# An antibody Fv against a Nocardioides immunity protein

The starting design was an antibody Fv set against a contact-dependent growth inhibition system immunity protein from Nocardioides. Its heavy chain faced a largely acidic surface, while its light chain reached a helix end and the following loop. All structures and outcomes here were computed, not measured.

Target: MEAELLRQLMAAYFHEDFQDVYGGVWETIDAFVADDPAESVLLPDEIAAVLAEFPTEEATAGYVISLGCCYQPQPNDGGYRGWLAEIARRVSSAVGGARPV

Starting design: VH: EVQLQQSGPELVKPGASVKMSCKASGYKFTNYKMHWVKQKPGQGLEWIGYILPRRDFVKYNEKFKGKATLTSDKSSSTAYMELSSLASEDSAVYYCARSEEGNDLLYWGQGTLVTVSA VL: NIMMTQSPSSLAVSAGEKVTMSCKSSQSFQENPLSFMGLAWYQQKPGQSPKLLIYWISNRASGVPDRFTGSGSGTDFTLTISSVQAEDLAVYYCHQRESPRTFGGGTKLEIK

Predicted structure:
Amino acid sequence: MEAELLRQLMAAYFHEDFQDVYGGVWETIDAFVADDPAESVLLPDEIAAVLAEFPTEEATAGYVISLGCCYQPQPNDGGYRGWLAEIARRVSSAVGGARPV
Amino acid sequence: EVQLQQSGPELVKPGASVKMSCKASGYKFTNYKMHWVKQKPGQGLEWIGYILPRRDFVKYNEKFKGKATLTSDKSSSTAYMELSSLASEDSAVYYCARSEEGNDLLYWGQGTLVTVSA
Amino acid sequence: NIMMTQSPSSLAVSAGEKVTMSCKSSQSFQENPLSFMGLAWYQQKPGQSPKLLIYWISNRASGVPDRFTGSGSGTDFTLTISSVQAEDLAVYYCHQRESPRTFGGGTKLEIK
Repeated sequence: MEAELLRQLMAAYFHEDFQDVYGGVWETIDAFVADDPAESVLLPDEIAAVLAEFPTEEATAGYVISLGCCYQPQPNDGGYRGWLAEIARRVSSAVGGARPV
Repeated sequence: EVQLQQSGPELVKPGASVKMSCKASGYKFTNYKMHWVKQKPGQGLEWIGYILPRRDFVKYNEKFKGKATLTSDKSSSTAYMELSSLASEDSAVYYCARSEEGNDLLYWGQGTLVTVSA
Repeated sequence: NIMMTQSPSSLAVSAGEKVTMSCKSSQSFQENPLSFMGLAWYQQKPGQSPKLLIYWISNRASGVPDRFTGSGSGTDFTLTISSVQAEDLAVYYCHQRESPRTFGGGTKLEIK
């Protein structure tokens, strides 16, 4: 599975200092989209493929961590799978207009 | 392929400044942190800090604040480090390195030798 | 700051021998699993730039032979070379990525 945009998001944006650089989790997502809106259109499809290939929270977490992600989503917020789904929803809204998730 | 090409060796006098470069190719320069690492002759490695070019965000090891200044030029994909008020303890090889693979330093330049000589 | 202490500072072995070298951190990484996974090993051959060898304690970087094995937990980490080759002559550094990033003092490996 090659999820190049997700890899860039996790490795290049969600690094150990992402909160100092961007302010927070969703500010980091906003920055990713703003930096390259045209490429960001494809991120929701990559996320859908990842969620399909890694159908458990444990498998999804392992994959996202392997991409270099330094943020740990809380279980009460849906964990890694819930976080990825929310990224996809927010990015879809930001680049193509509102799309309910 | 990712390549980091550093500027040539510098022989400088105490009290002077030097500015070295690290030209990157083979990736989106603005998206990744560029780190700088010091190695004195026959000694280990010290992390100086990094710059994130898209944001002009710089993080320094406190030990090097005031000594090192990190900048970049996005149009030429080049990171810079300036060392000020040079003294003998600044004689070292200085590496630039780009993070990847779990935010570890995967790609390294060949190093720039700085020799501070009276 | 997290101090990384390596031992031994140097050793010399014959080709084919097994080598084990140690890295100890001044603080445990286990409070944050991602900090725990930030332990890396670098190889620096004479006259060369450092090269990433092991990341996340035990994962080999691309192109690294499987004779290199990383392990450890808590504050104690180990790099093992199962059958040393002549080209393994280098200094080996452990590294942690919490800010400020720090390297160990290195273990120099020589081949008799």

Numbering is sequential along each chain, rather than following an antibody scheme. Binder residues are marked heavy or light, and unmarked residues belong to the target. Each variant was compared with its parent, the best design so far.

## CDR-H2 and the light-chain loops

Heavy R55→M replaced a CDR-H2 arginine that lay against Y22 and formed a salt bridge with D35. Due to this replacement, the predicted interaction was undermined. Methionine still met Y22, so losing the polar link to D35 was the likely cost.

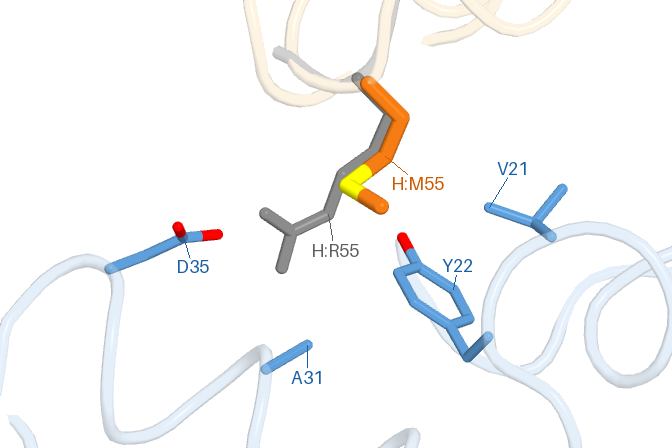
Heavy R55→M near Y22 and D35, with the old side chain gray, the new one orange and target residues blue. Throughout, dashed lines are the polar contacts of just the one model drawn; some don't hold up in repeat predictions, and the text doesn't count them.

Heavy K33→H + light W56→F changed a lysine touching H15 and paired with E16, and a tryptophan covering I65, S66 and G68. With both, predicted binding held steady, and the parent stayed. Histidine hydrogen-bonded to H15, perhaps offsetting the lost salt bridge, while phenylalanine retained I65.

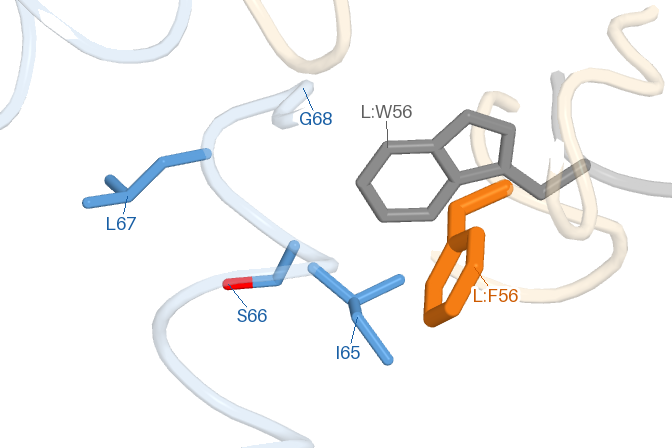
Light W56→F beside I65, S66 and G68.

Heavy N103→I + light L34→Y altered a CDR-H3 asparagine resting on H15 and a CDR-L1 leucine against I65 and C70. Introducing them gave tighter predicted binding and a new parent. Isoleucine found no stable contact, but tyrosine packed against C70 and Y71 and hydrogen-bonded to the C70 backbone. Heavy K33 also gained bonds to H15 and D17. A ring with a hydroxyl plausibly suited this loop, although neither replacement was tested alone.

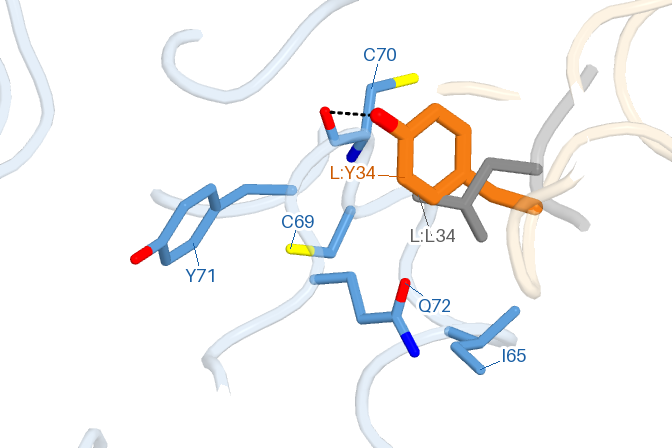
Light L34→Y beside I65, C70 and Y71.

## Charged residues across the interface

Heavy K59→N removed a lysine that bridged to D17 and D20. When it went ahead, the parent remained the better predicted binder. Asparagine offered only a hydrogen bond to D17, suggesting that these aspartates preferred a long, positive partner.

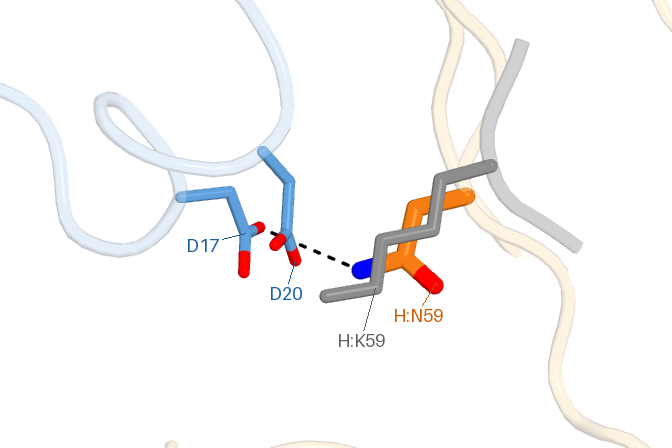
Heavy K59→N near D17 and D20.

Heavy E101→D + light R97→Y changed a glutamate that paired with R7, touched A11 and sat near the like-charged E4, and an arginine grazing E16 and C70. Due to the pair, the modelled interaction suffered. Aspartate gained hydrogen bonds around A11, A12 and H15, while tyrosine only brushed E16. Losing the R7 bridge, and heavy K33's bonds to H15 and D17, may have outweighed those gains.

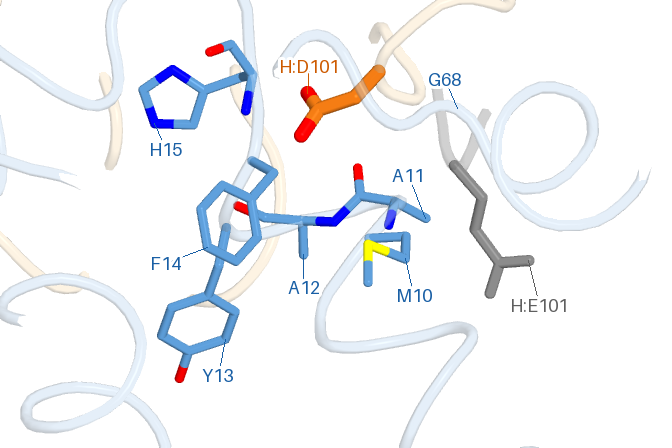
Heavy E101→D near A11, A12 and H15, with the old binder laid onto the new pose.

Heavy R55→I returned to the arginine spanning Y22 and D35. With isoleucine, predicted binding weakened. The branched side chain scarcely reached V21 and engaged neither former partner, probably being too short and nonpolar.

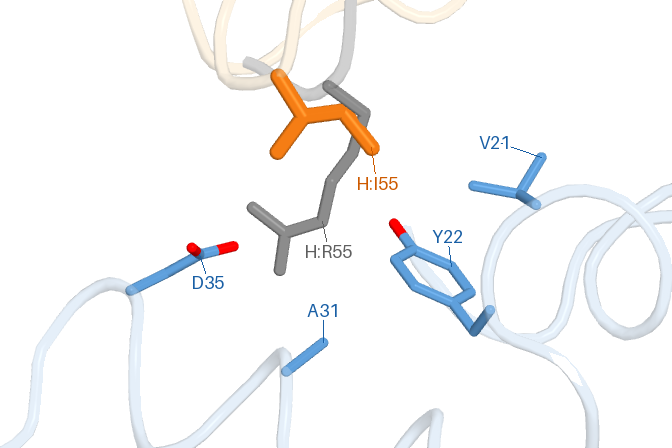
Heavy R55→I near V21, Y22 and D35.

Light R97→E reversed a charge at the fringe of E16 and C70. Introducing it loosened predicted binding. Glutamate made no lasting contact, and heavy K33 again lost its bonds to H15 and D17, so the arginine may have supported the interface indirectly.

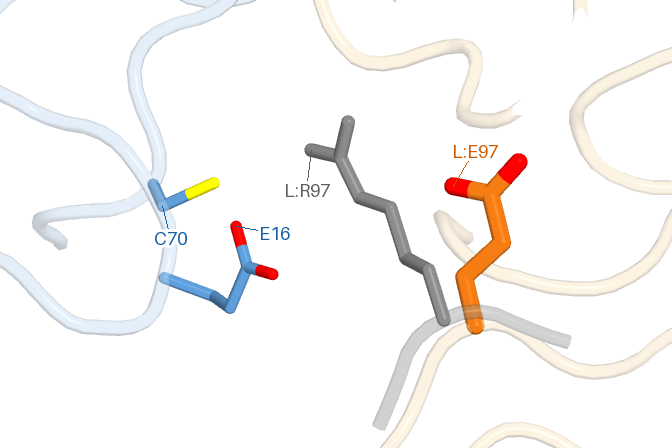
Light R97→E near E16 and C70.

Heavy K28→R + light R101→E changed a CDR-H1 lysine with no stable contact in this parent and a CDR-L3 arginine paired with E16. Once they went ahead, the parent was by far the better predicted binder. The new arginine bridged to D36 and E39, but the glutamate put negative charge beside E16. That repulsion was the likelier culprit.

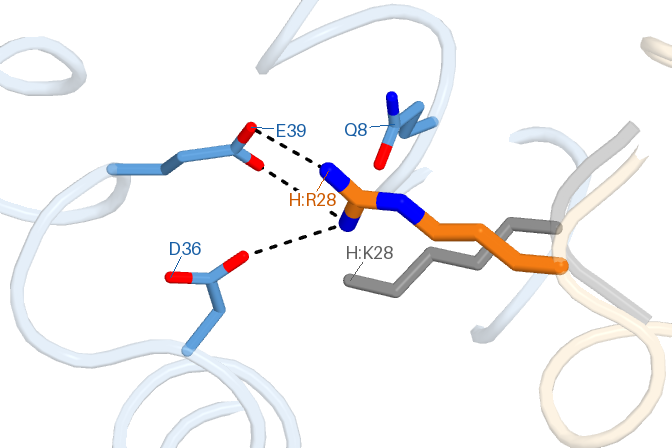
Heavy K28→R near Q8, D36 and E39.

Heavy R54→D + heavy R55→K replaced two arginines bridging to D35, the second also touching Y22. Due to these replacements, the predicted interaction was badly undermined. Lysine lay against V21 and Y22 without a salt bridge, while aspartate faced D35. Exchanging attraction for repulsion probably explained much of the loss.

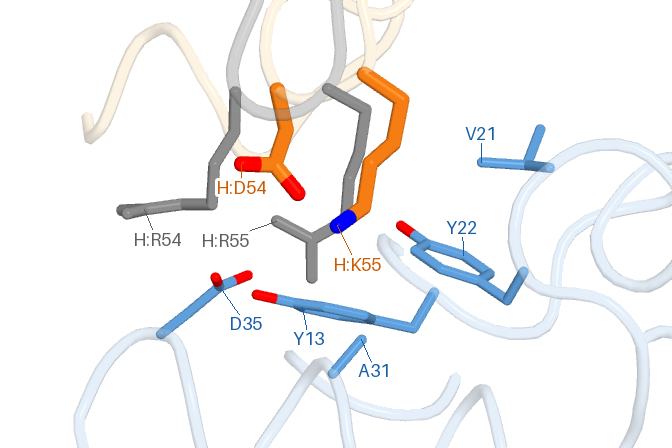
Heavy R54→D + heavy R55→K near V21, Y22 and D35.

## The loops around the H15 and C70 regions

Light W56→T shrank the CDR-L2 tryptophan, which now rested on S66. With threonine, predicted binding weakened. It made no steady contact, and light P33 and light Y34 lost packing too. Since phenylalanine had been tolerated in a pair, an aromatic ring may have helped seat this region.

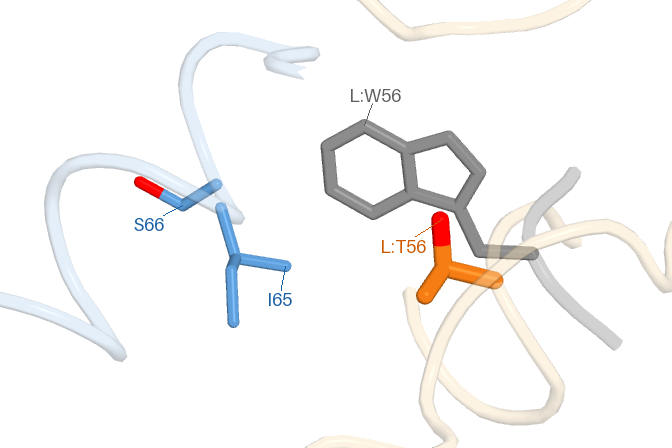
Light W56→T near I65 and S66.

Heavy K28→I + heavy K59→Y removed two lysines, the first without a stable partner, the second paired with D17 and D20. Introducing them gave far looser predicted binding. The complex could not be placed with confidence, so the contacts offered no explanation.

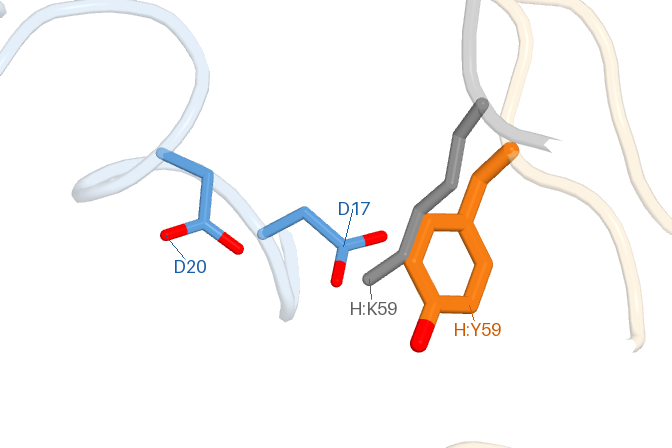
Heavy K59→Y near D17 and D20.

Heavy I103→N + light N32→S reverted an isoleucine lacking steady contacts and changed an asparagine that skimmed Q72. When they went ahead, the parent was outperformed as a predicted binder, and both were kept. The pose shifted. The restored asparagine hydrogen-bonded to the A11 and G68 backbones and nestled against H15, G68 and C70, while serine had no stable partner. Heavy K28 gained Q8 and E39, and heavy N31 reached Y13. An amide could satisfy backbone groups that isoleucine could not, though serine may also have contributed.

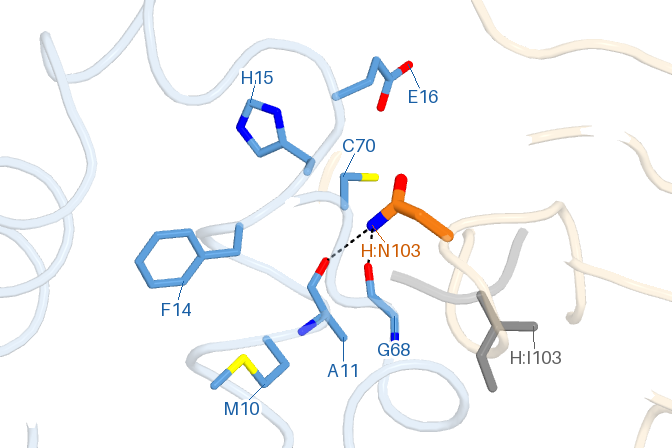
Heavy I103→N among A11, H15, G68 and C70, with the old binder laid onto the new pose.

## CDR-H2 beside D35

Heavy R55→H replaced an arginine that now held only its D35 salt bridge. Due to histidine, the predicted interaction was severely undermined. The ring met Y22 and hydrogen-bonded to D35, which hardly explained the loss. However, the pose moved and CDR-H1 lost packing on Q8, A11 and Y13, a more plausible cause.

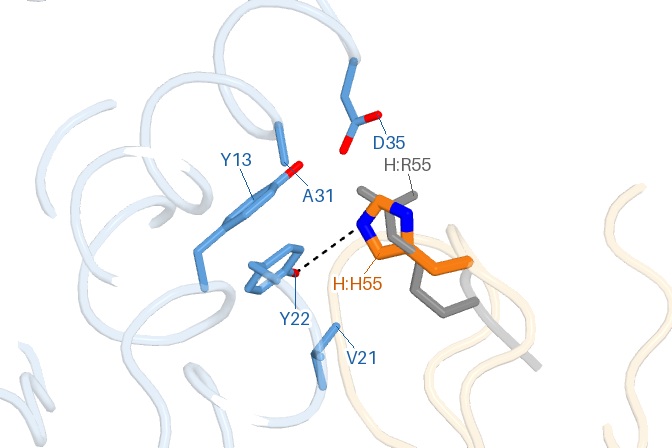
Heavy R55→H near Y22 and D35.

Heavy R54→F + light S35→T changed an arginine packed and paired with D35 and a serine grazing Q72. With both, predicted binding weakened sharply. Phenylalanine found no steady partner, threonine only brushed E16 and C70, and CDR-H1 contacts fell away. The lost salt bridge was a likely contributor.

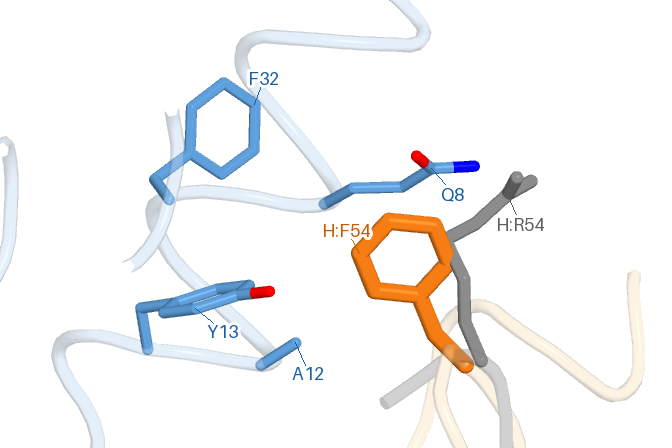
Heavy R54→F near Q8, A12 and Y13, with the old binder laid onto the new pose.

Heavy R55→Y again replaced the arginine bridging to D35. Introducing it tightened predicted binding, and this variant became the parent. Tyrosine packed against V21 and Y22 and hydrogen-bonded to Y22 and D35, while heavy L52 also reached V21. It apparently combined the packing and polar reach that other residues had supplied only in part.

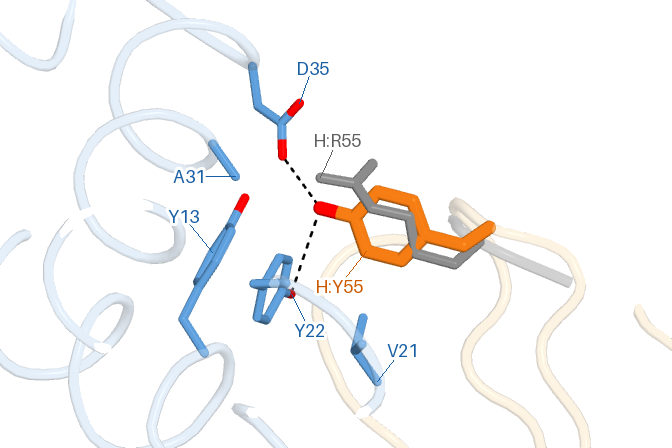
Heavy R55→Y among V21, Y22 and D35.

## The center and the light-chain edge

Heavy Y50→N + light Y34→P removed one tyrosine hydrogen-bonded to D17 and another now lying against Q19, V25 and Y71. Once they went ahead, the parent was much the better predicted binder. Asparagine barely reached E16 and D17, and proline only grazed Q72. Both were probably too short, though their separate costs remained unknown.

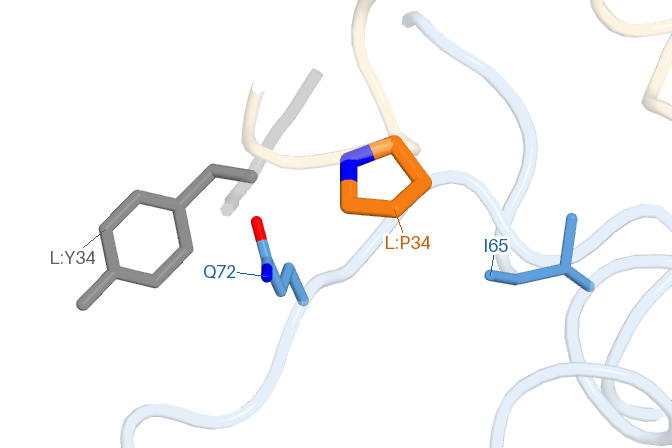
Light Y34→P near I65 and Q72, with the old binder laid onto the new pose.

Heavy S99→F + heavy E100→R changed a serine skimming A11 and a glutamate paired with R7. Due to the pair, the modelled interaction was undermined. Phenylalanine made no stable contact. Arginine touched H15 and bonded to the A11 and G68 backbones, while heavy N103 lost its A11 bond. The arginine thus seemed to compete for an occupied site while abandoning R7.

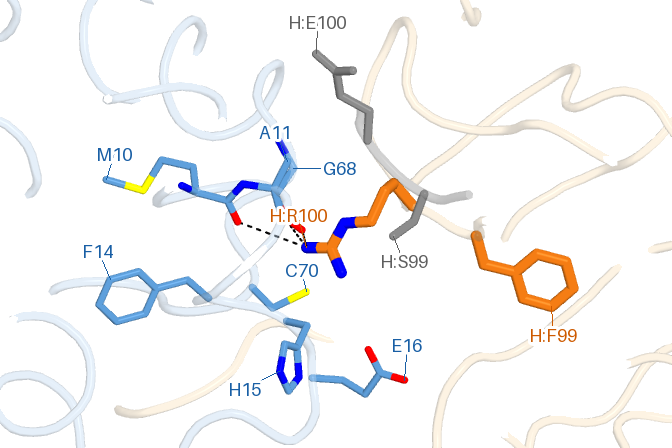
Heavy S99→F + heavy E100→R near A11, H15 and G68.

Light P33→M + light Y55→F altered a proline that touched Q74 and shared a backbone hydrogen bond with Q72, and a framework tyrosine against I65 and S66. With both, predicted binding fell steeply. Methionine only brushed Y71, Q72 and Q74, and phenylalanine kept S66 alone. Proline's rigidity may have shaped the loop, but the missing hydroxyl could also have mattered.

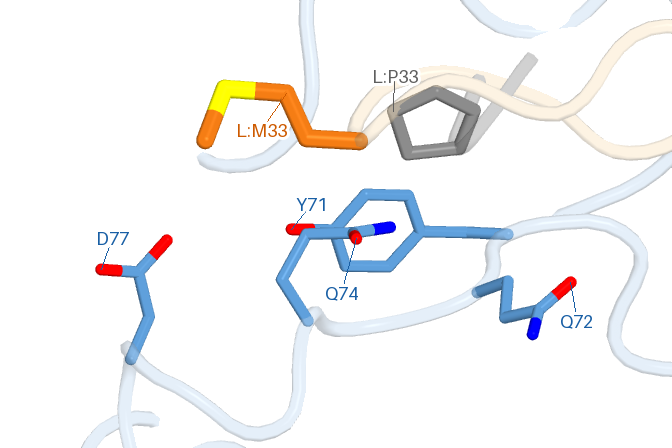
Light P33→M near Y71, Q72 and Q74.

## What the target wants from a binder

The best design carried heavy R55→Y + light N32→S + light L34→Y. Its interface was modelled with confidence, and its predicted binding far exceeded that of the start.

Final design: VH: EVQLQQSGPELVKPGASVKMSCKASGYKFTNYKMHWVKQKPGQGLEWIGYILPRYDFVKYNEKFKGKATLTSDKSSSTAYMELSSLASEDSAVYYCARSEEGNDLLYWGQGTLVTVSA VL: NIMMTQSPSSLAVSAGEKVTMSCKSSQSFQESPYSFMGLAWYQQKPGQSPKLLIYWISNRASGVPDRFTGSGSGTDFTLTISSVQAEDLAVYYCHQRESPRTFGGGTKLEIK

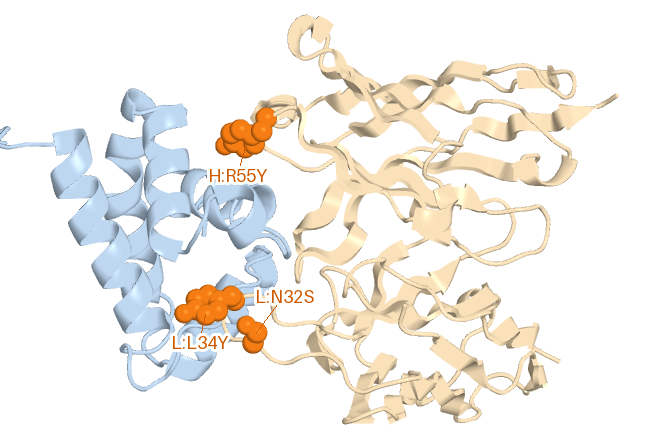
The final complex, with the target pale blue, the binder pale orange and side chains differing from the start as orange spheres.

The predictions favored positive partners for the target's acids: heavy R54 for D35, heavy K59 for D17 and light R101 for E16. Heavy K28 met D36 and E39, while R7 took an acidic partner, heavy E100. Heavy position 55 did best with tyrosine, packing on V21 and Y22 while bonding to D35.

They also favored an amide at heavy 103 for the A11 and G68 backbones, tyrosines at heavy 50 and light 34, and an aromatic ring at light 56. Light P33 and light Y55 appeared worth keeping, although much of this evidence came from paired replacements. The predictions argued against acids beside E16 or D35, shrinking the aromatic contacts, and replacing light R97, however peripheral it looked.